# Nanobody variants against a bacterial BON domain protein

The target is a BON domain-containing protein from bacteria, and the sequence used here may be a single domain of it. The site spans a helix rich in basic residues, a neighbouring beta strand and nearby loops.

Target sequence: MAADVEVRRMVLREIGKRHIDTSRLDVQVFHGVVYLRGTVSGMRGHDVDLKAEMEIIRRVLRQRPGVRDVVIDLIFR

Starting binder, a 119-residue nanobody: QLQLVESGGGLVQPGGSLRLSCEASGFTVSDRQMYWYRQAPGKQRELVAFISDEGEINYADSVKGRFTISRDNAKNTVYLQMNSLRPEDTAIYYCVTWYEVGFSLKQYWGKGTPVTVSS

A model of the two together, with the target as the first chain:
Amino acid sequence: MAADVEVRRMVLREIGKRHIDTSRLDVQVFHGVVYLRGTVSGMRGHDVDLKAEMEIIRRVLRQRPGVRDVVIDLIFR
Amino acid sequence: QLQLVESGGGLVQPGGSLRLSCEASGFTVSDRQMYWYRQAPGKQRELVAFISDEGEINYADSVKGRFTISRDNAKNTVYLQMNSLRPEDTAIYYCVTWYEVGFSLKQYWGKGTPVTVSS
């Protein structure tokens, strides 16, 4: 659906702004709900607050047109 | 079908420069979020540089000021200009994008191009 396509693009832009390893992140968008599942890790050797980074992403996405909710079910490594 | 082909890696002395290229086929690079990741032996993968479909750019702190991501839409290619190289930049460098499968987003990773910074 066209609205969900735009939401997916927004998610990728917001993820790309963070200094986190998203290679094992699973992203789904269905009827305006963004699902973030899988594993997220920080930079090698750095003490990055991954939960805070993902909360920034959740907050930004929830304010965007077409986003009804953001579901986070992640392992932080 | 999607393809990403990295090139330009090699052996270079500290302080030297390299330009990596990522030639894409099966899609237009300016329509996508494009990434450079790297992985040193025995280490986790890390994001190096990002360029969005809207042209927004971001870098890892460790490379900011030394590396530059860019794209050439006529050649459907993304570049990583790496200056002032250090031994800790030694890694396999990967070009990465996301693509849609149904309502899911999946990553496509190139095969990588190795970079060694050593005297």

Residues are numbered sequentially along each chain, without an antibody numbering scheme. At the start, the binder's CDR2 loop faces target Arg13, Gly16 and Lys17 on the helix, while CDR3 runs along the target strand at Val27 to Phe30 and reaches across to Arg8 and Leu12. All structures and outcomes here are predictions from a model, unverified by measurement.

Each design is made from, and compared with, the best so far, called the working design.

## 1. Positions 33, 53 and 56

Swapping glutamine 33 to serine, aspartate 53 to arginine and glutamate 56 to arginine scores far below the start. Binder Gln33 originally rests against target Leu12 and Arg13, while the two acids form salt bridges with target Arg13 and Lys17. The variant cannot be placed reliably. Repulsion from the basic helix is a plausible cause, but this design cannot single out one swap.

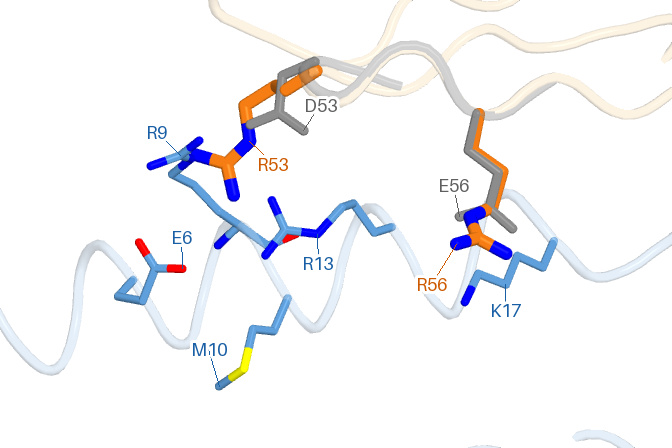
The arginine swaps at 53 and 56, laid onto the earlier pose, with old side chains gray, new ones orange and target residues, including Arg13 and Lys17, blue. Here and below, any dashes link polar atoms that lie close in one sampled model; a bond that most other predictions lack is treated as absent in the text.

## 2. Position 56

Glutamate 56 to arginine alone leaves predicted binding about unchanged. The salt bridge to target Lys17 gives way to a glancing contact, and binder Asn58 loses its hydrogen bond to that lysine's backbone. These contacts appear dispensable, so the previous loss probably involves position 33 or 53.

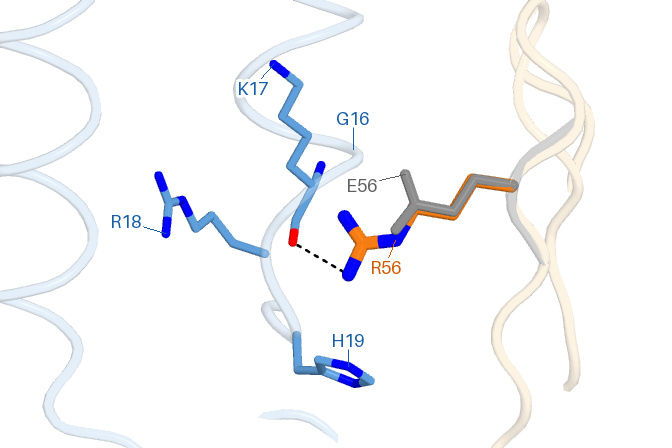
Glutamate 56 to arginine near target Lys17 and His19, with the old binder laid onto the new pose.

## 3. Position 103

Phenylalanine 103 to tyrosine scores level with the start. Either ring lies against target Gln28 and Phe30, and the backbone hydrogen bond with target Val29 persists. The added hydroxyl seems to make little difference.

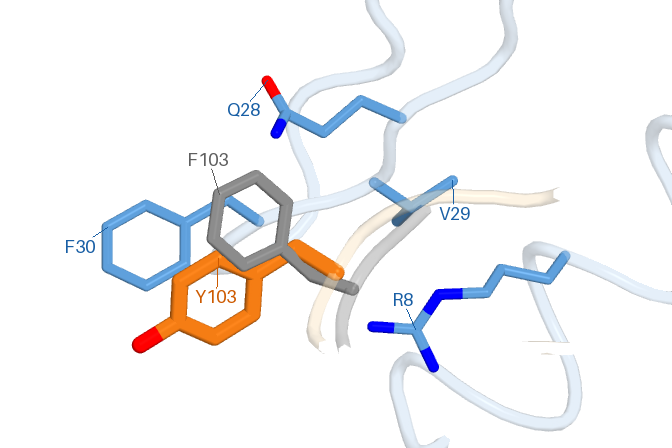
Phenylalanine 103 to tyrosine beside target Gln28, Val29 and Phe30.

## 4. Position 106

Lysine 106 to glutamate is expected neither to help nor to hurt. Neither side chain holds a steady contact with the target in this pose, which may be why reversing the charge is tolerated. Binder Gln107 gains hydrogen bonds to the backbone of target Thr22 and Ser23, without evident benefit.

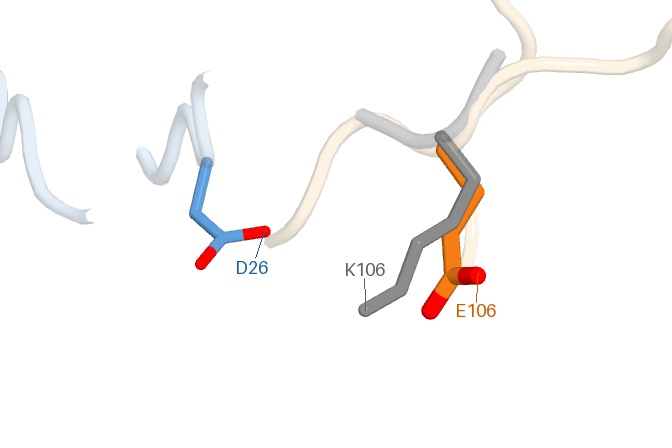
Lysine 106 to glutamate, shown with target Asp26.

## 5. Position 98

Tryptophan 98 to aspartate is predicted to diminish binding greatly. The tryptophan covers target Leu12, Leu25 and Val27, a hydrophobic patch between helix and strand, and without it the model finds no dependable pose. A small, charged side chain is probably a poor substitute for a broad ring on this surface.

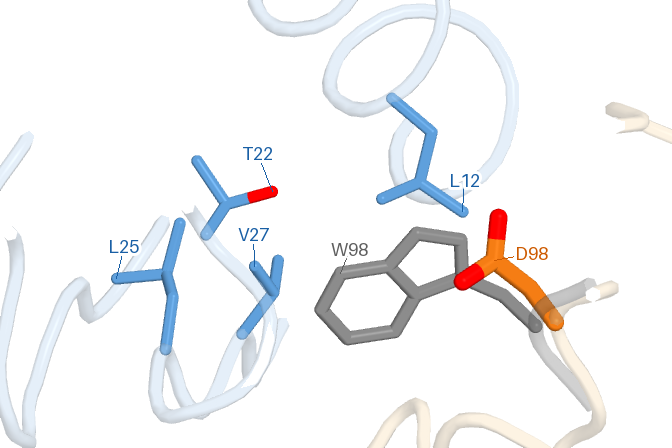
Tryptophan 98 to aspartate among target Leu12, Thr22, Leu25 and Val27.

## 6. Position 105

Leucine 105 to alanine scores far above the start and becomes the working design. Alanine gives up packing against target Val27 but keeps the backbone hydrogen bond to it, and still touches target Arg8 and Leu12. Elsewhere, binder Tyr35 meets target Gly16, and binder Gln44 meets target Met43. The likely reading is that leucine crowds this spot, while a methyl group lets the nanobody settle more closely.

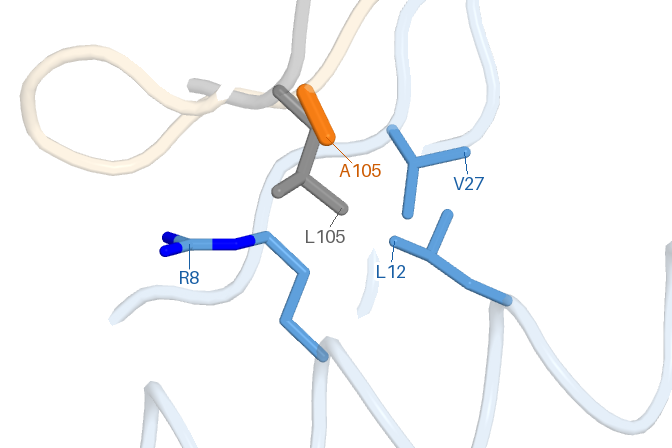
Leucine 105 to alanine beside target Arg8, Leu12 and Val27.

## 7. Position 106

Lysine 106 to arginine is predicted to boost binding and is carried forward. With binder Ala105 in place, the lysine already lies against target Asp26, and arginine adds a salt bridge to it. Its longer reach and broad charged end probably suit that carboxylate, outweighing lost contacts between binder Phe50 and target Gly16, and between binder Gly102 and target Arg8.

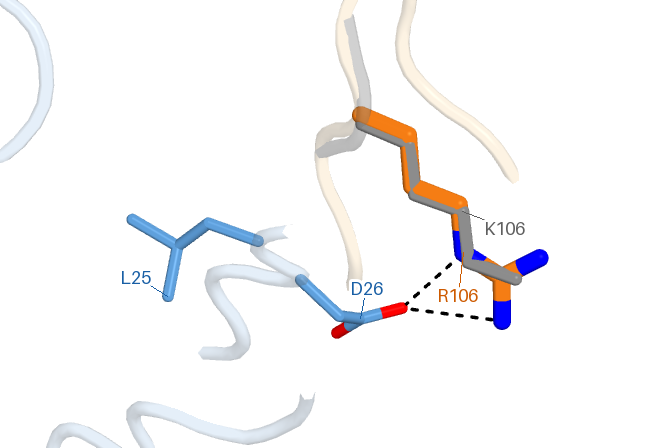
Lysine 106 to arginine beside target Leu25 and Asp26.

## 8. Positions 52, 53 and 104

Together, serine 52 to arginine, aspartate 53 to glutamate and serine 104 to aspartate are expected to hurt badly. Beforehand, binder Ser52 grazes target Arg13, binder Asp53 forms a salt bridge with it, and binder Ser104 hydrogen-bonds to target Asp26. Afterwards the pose is uncertain. The swaps at 52 and 104 would each bring like charges together, though the blame cannot be apportioned.

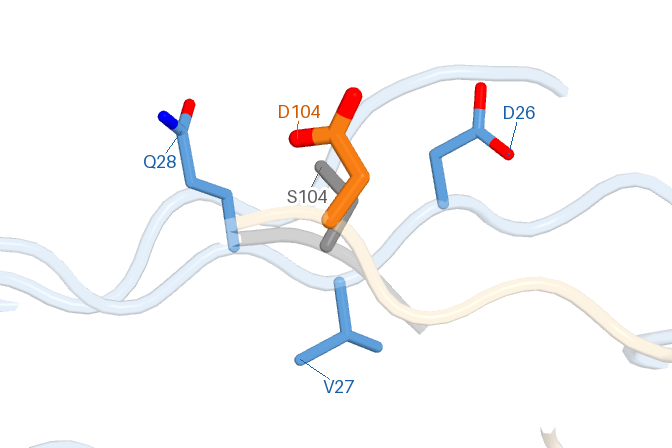
Serine 104 to aspartate near target Asp26, Val27 and Gln28.

## 9. Positions 35, 103 and 104

With tyrosine 35 to arginine, phenylalanine 103 to tryptophan and serine 104 to tyrosine, predicted binding is sharply reduced. Binder Arg35 hydrogen-bonds to the backbone of target Gly16, where the tyrosine had packed. Binder Trp103 keeps the ring contacts but loses the backbone bond with target Val29, and binder Tyr104 trades the bond to target Asp26 for contact with target Gln28. Added bulk may disturb pairing along the strand, but no swap is isolated.

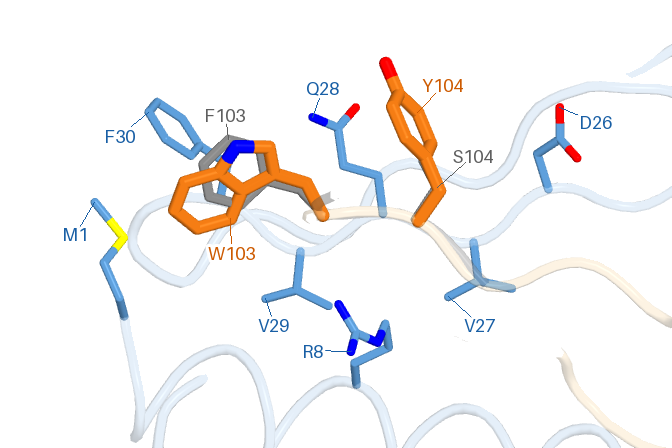
Phenylalanine 103 to tryptophan and serine 104 to tyrosine along target Asp26 to Phe30.

## 10. Positions 32, 54 and 100

Arginine 32 to serine, glutamate 54 to isoleucine and glutamate 100 to aspartate improve predicted binding, and all three join the working design. Binder position 32 has no lasting target contact either way. Binder Ile54 still lies against target Arg13, without the salt bridge, while binder Asp100 keeps the bridge to target Arg8 but sheds the packing. Binder Phe50 regains target Gly16, and binder Ser104 meets target Gln28. Removing an arginine near a basic helix may help, but the contacts do not clearly explain the gain.

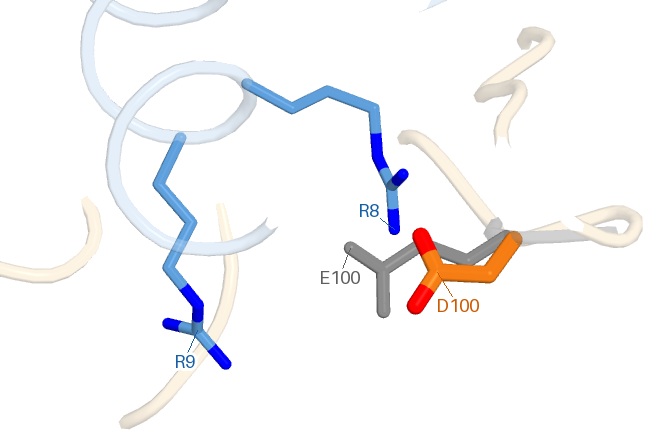
Glutamate 100 to aspartate near target Arg8 and Arg9.

## 11. Positions 54, 56 and 58

A design with isoleucine 54 to glutamate, glutamate 56 to aspartate and asparagine 58 to serine scores about the same and is not kept. Binder Glu54 restores the salt bridge to target Arg13, while positions 56 and 58 make marginal contact at most. Unless the swaps offset one another, charge at 54 matters little.

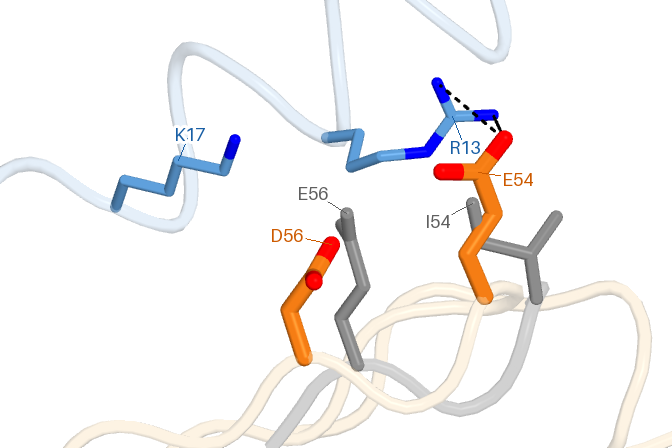
Isoleucine 54 to glutamate and glutamate 56 to aspartate near target Arg13 and Lys17.

## 12. Position 35

Tyrosine 35 to phenylalanine leaves predicted binding essentially unchanged, so tyrosine stays. Both rings sit against target Gly16, where the lack of a side chain exposes the helix backbone. The hydroxyl appears unnecessary.

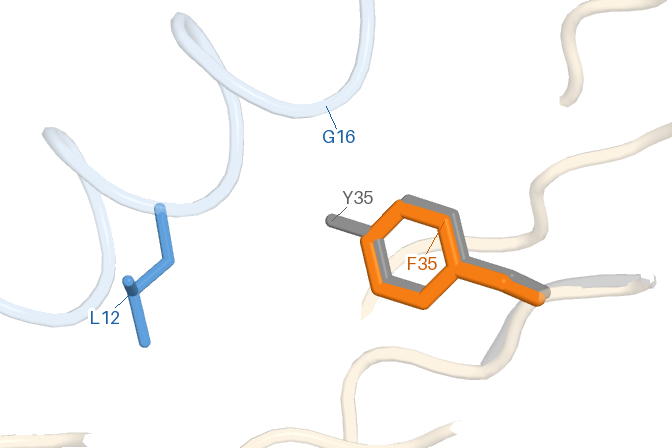
Tyrosine 35 to phenylalanine near target Leu12 and Gly16.

## 13. Positions 52, 53 and 103

The combination of serine 52 to glycine, aspartate 53 to threonine and phenylalanine 103 to arginine scores below the working design. Binder positions 52 to 54 all lose their hold on target Arg13, and the salt bridge from 53 to target Arg9 also goes. Binder Arg103 keeps the contacts that phenylalanine made. This suggests CDR2 as the source of the loss, without clearing the swap at 103.

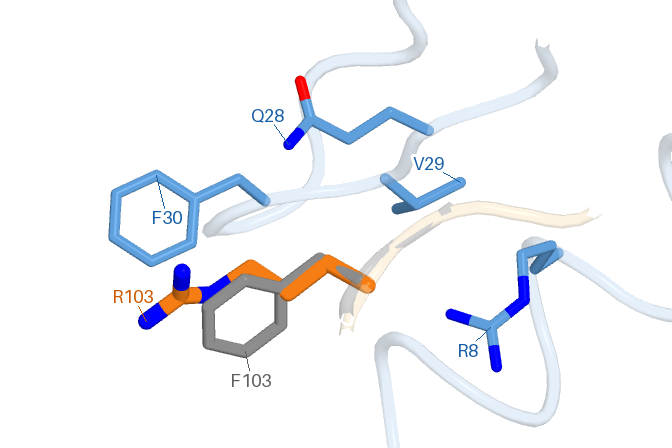
Phenylalanine 103 to arginine beside target Arg8, Gln28, Val29 and Phe30.

## 14. Position 33

Glutamine 33 to isoleucine is expected to make little difference and is not adopted. Glutamine touches target Leu12, and isoleucine touches both Leu12 and Arg13 of the target. The position seems to accept either a polar or a nonpolar side chain of moderate size.

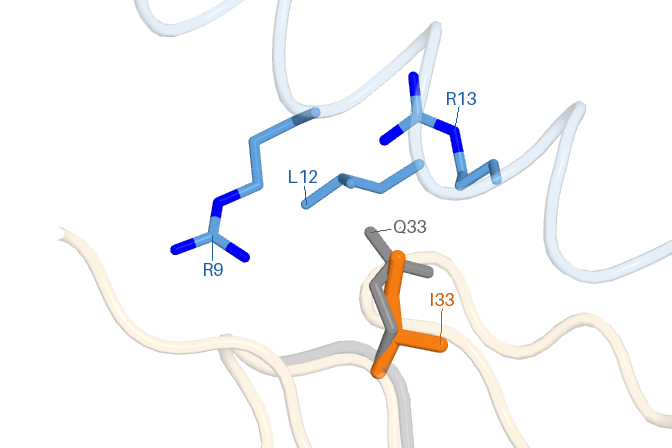
Glutamine 33 to isoleucine near target Arg9, Leu12 and Arg13.

## 15. Positions 31, 35 and 104

Aspartate 31 to tyrosine, tyrosine 35 to valine and serine 104 to tyrosine are together predicted to diminish binding greatly. Binder position 31 keeps its backbone bond to target Arg9, but the shorter Val35 no longer reaches target Gly16. Binder Tyr104 presses against target Asp26 without the serine's hydrogen bond, and binder Phe103 loses target Val29 and Phe30. As in design 9, Tyr104 accompanies weakened strand pairing, but both designs also lose the ring at 35, so either could be responsible.

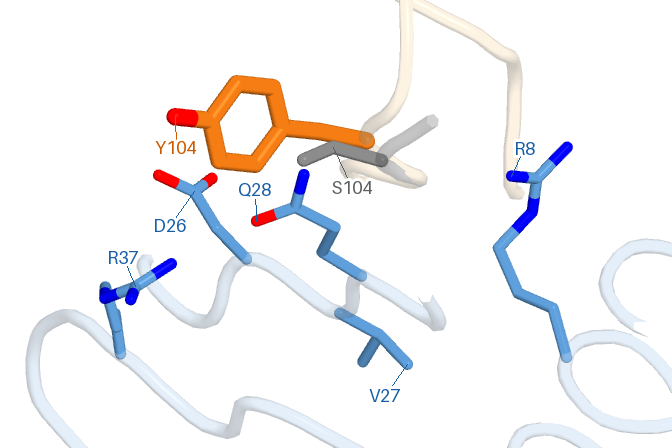
Serine 104 to tyrosine near target Asp26, Val27 and Gln28.

## 16. Position 105

Alanine 105 to leucine scores far below the working design. Leucine regains packing against target Val27, but binder Phe103 loses its backbone hydrogen bonds to target Arg8 and Val29 and its contact with target Phe30. This supports the inference that bulk at 105 levers the neighbouring part of CDR3 off the strand.

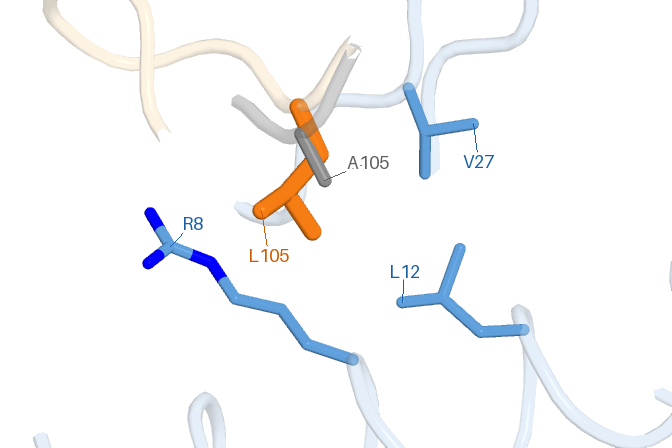
Alanine 105 to leucine beside target Arg8, Leu12 and Val27.

## 17. Position 54

With isoleucine 54 to glutamine, predicted binding holds steady, and isoleucine is retained. Both side chains lie against target Arg13, as glutamate does, so this contact apparently needs no particular polarity.

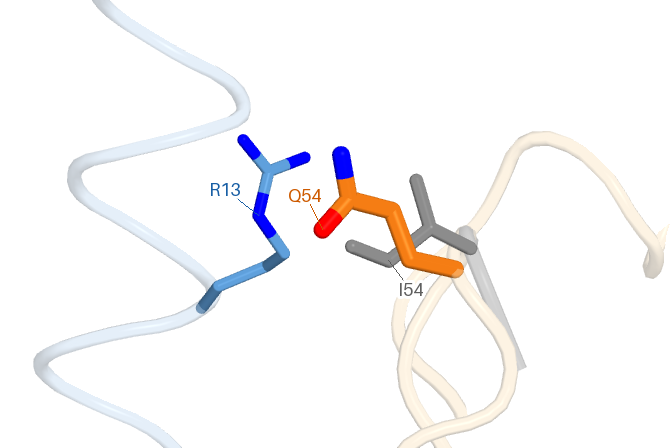
Isoleucine 54 to glutamine beside target Arg13.

## 18. Position 103

Phenylalanine 103 to tyrosine scores on a par with the working design and is not carried forward. Packing against target Gln28 and Phe30 survives, as do the backbone bonds to target Arg8 and Val29. As in design 3, the two rings look interchangeable.

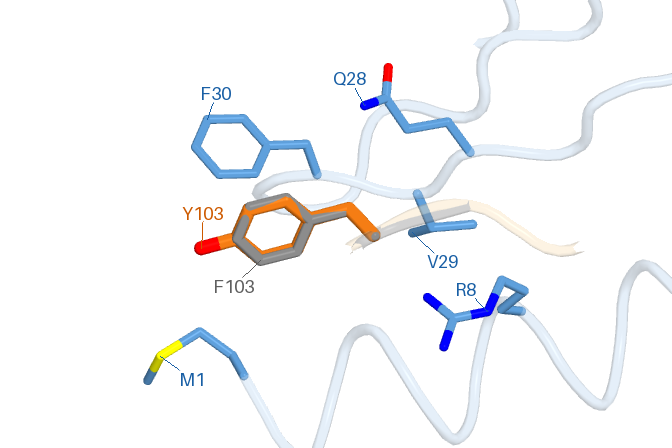
Phenylalanine 103 to tyrosine beside target Arg8, Gln28, Val29 and Phe30.

## The best design

Design 10 is the best overall, scoring far above the start with a confidently predicted interface. It carries arginine 32 to serine, glutamate 54 to isoleucine, glutamate 100 to aspartate, leucine 105 to alanine and lysine 106 to arginine.

Final sequence: QLQLVESGGGLVQPGGSLRLSCEASGFTVSDSQMYWYRQAPGKQRELVAFISDIGEINYADSVKGRFTISRDNAKNTVYLQMNSLRPEDTAIYYCVTWYDVGFSARQYWGKGTPVTVSS

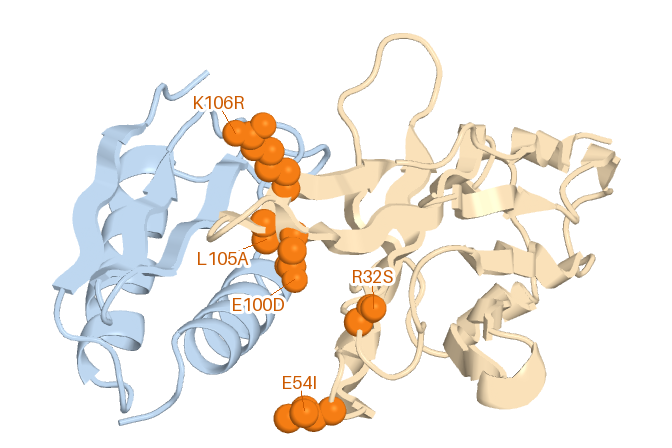
The whole final complex, with the target pale blue, the binder pale orange and side chains that differ from the start as orange spheres.

## What this target wants from a binder

The predictions favor a CDR3 that pairs backbone to backbone with target Val27 and Val29. Single swaps give the clearest guidance: tryptophan at binder position 98 to cover the hydrophobic patch, a small alanine at 105, and arginine at 106 to pair with target Asp26. Phenylalanine and tyrosine serve equally at 103.

Less certainly, because the evidence comes from combined swaps, they favor aspartate at binder position 53 facing target Arg9 and Arg13, an aromatic ring at 35 over target Gly16, and serine at 104. Either acid at 100 bridges to target Arg8. Binder positions 54 and 56 look permissive, and 33 accepts isoleucine. The framework's contacts with the target loops around Ser23 and Met43 are untested.

The changes the predictions most clearly disfavor are leucine at 105 and aspartate at 98. They also caution against bulk or negative charge at 104, losing the ring at 35, and positive charge at 52 or 53 opposite the basic helix.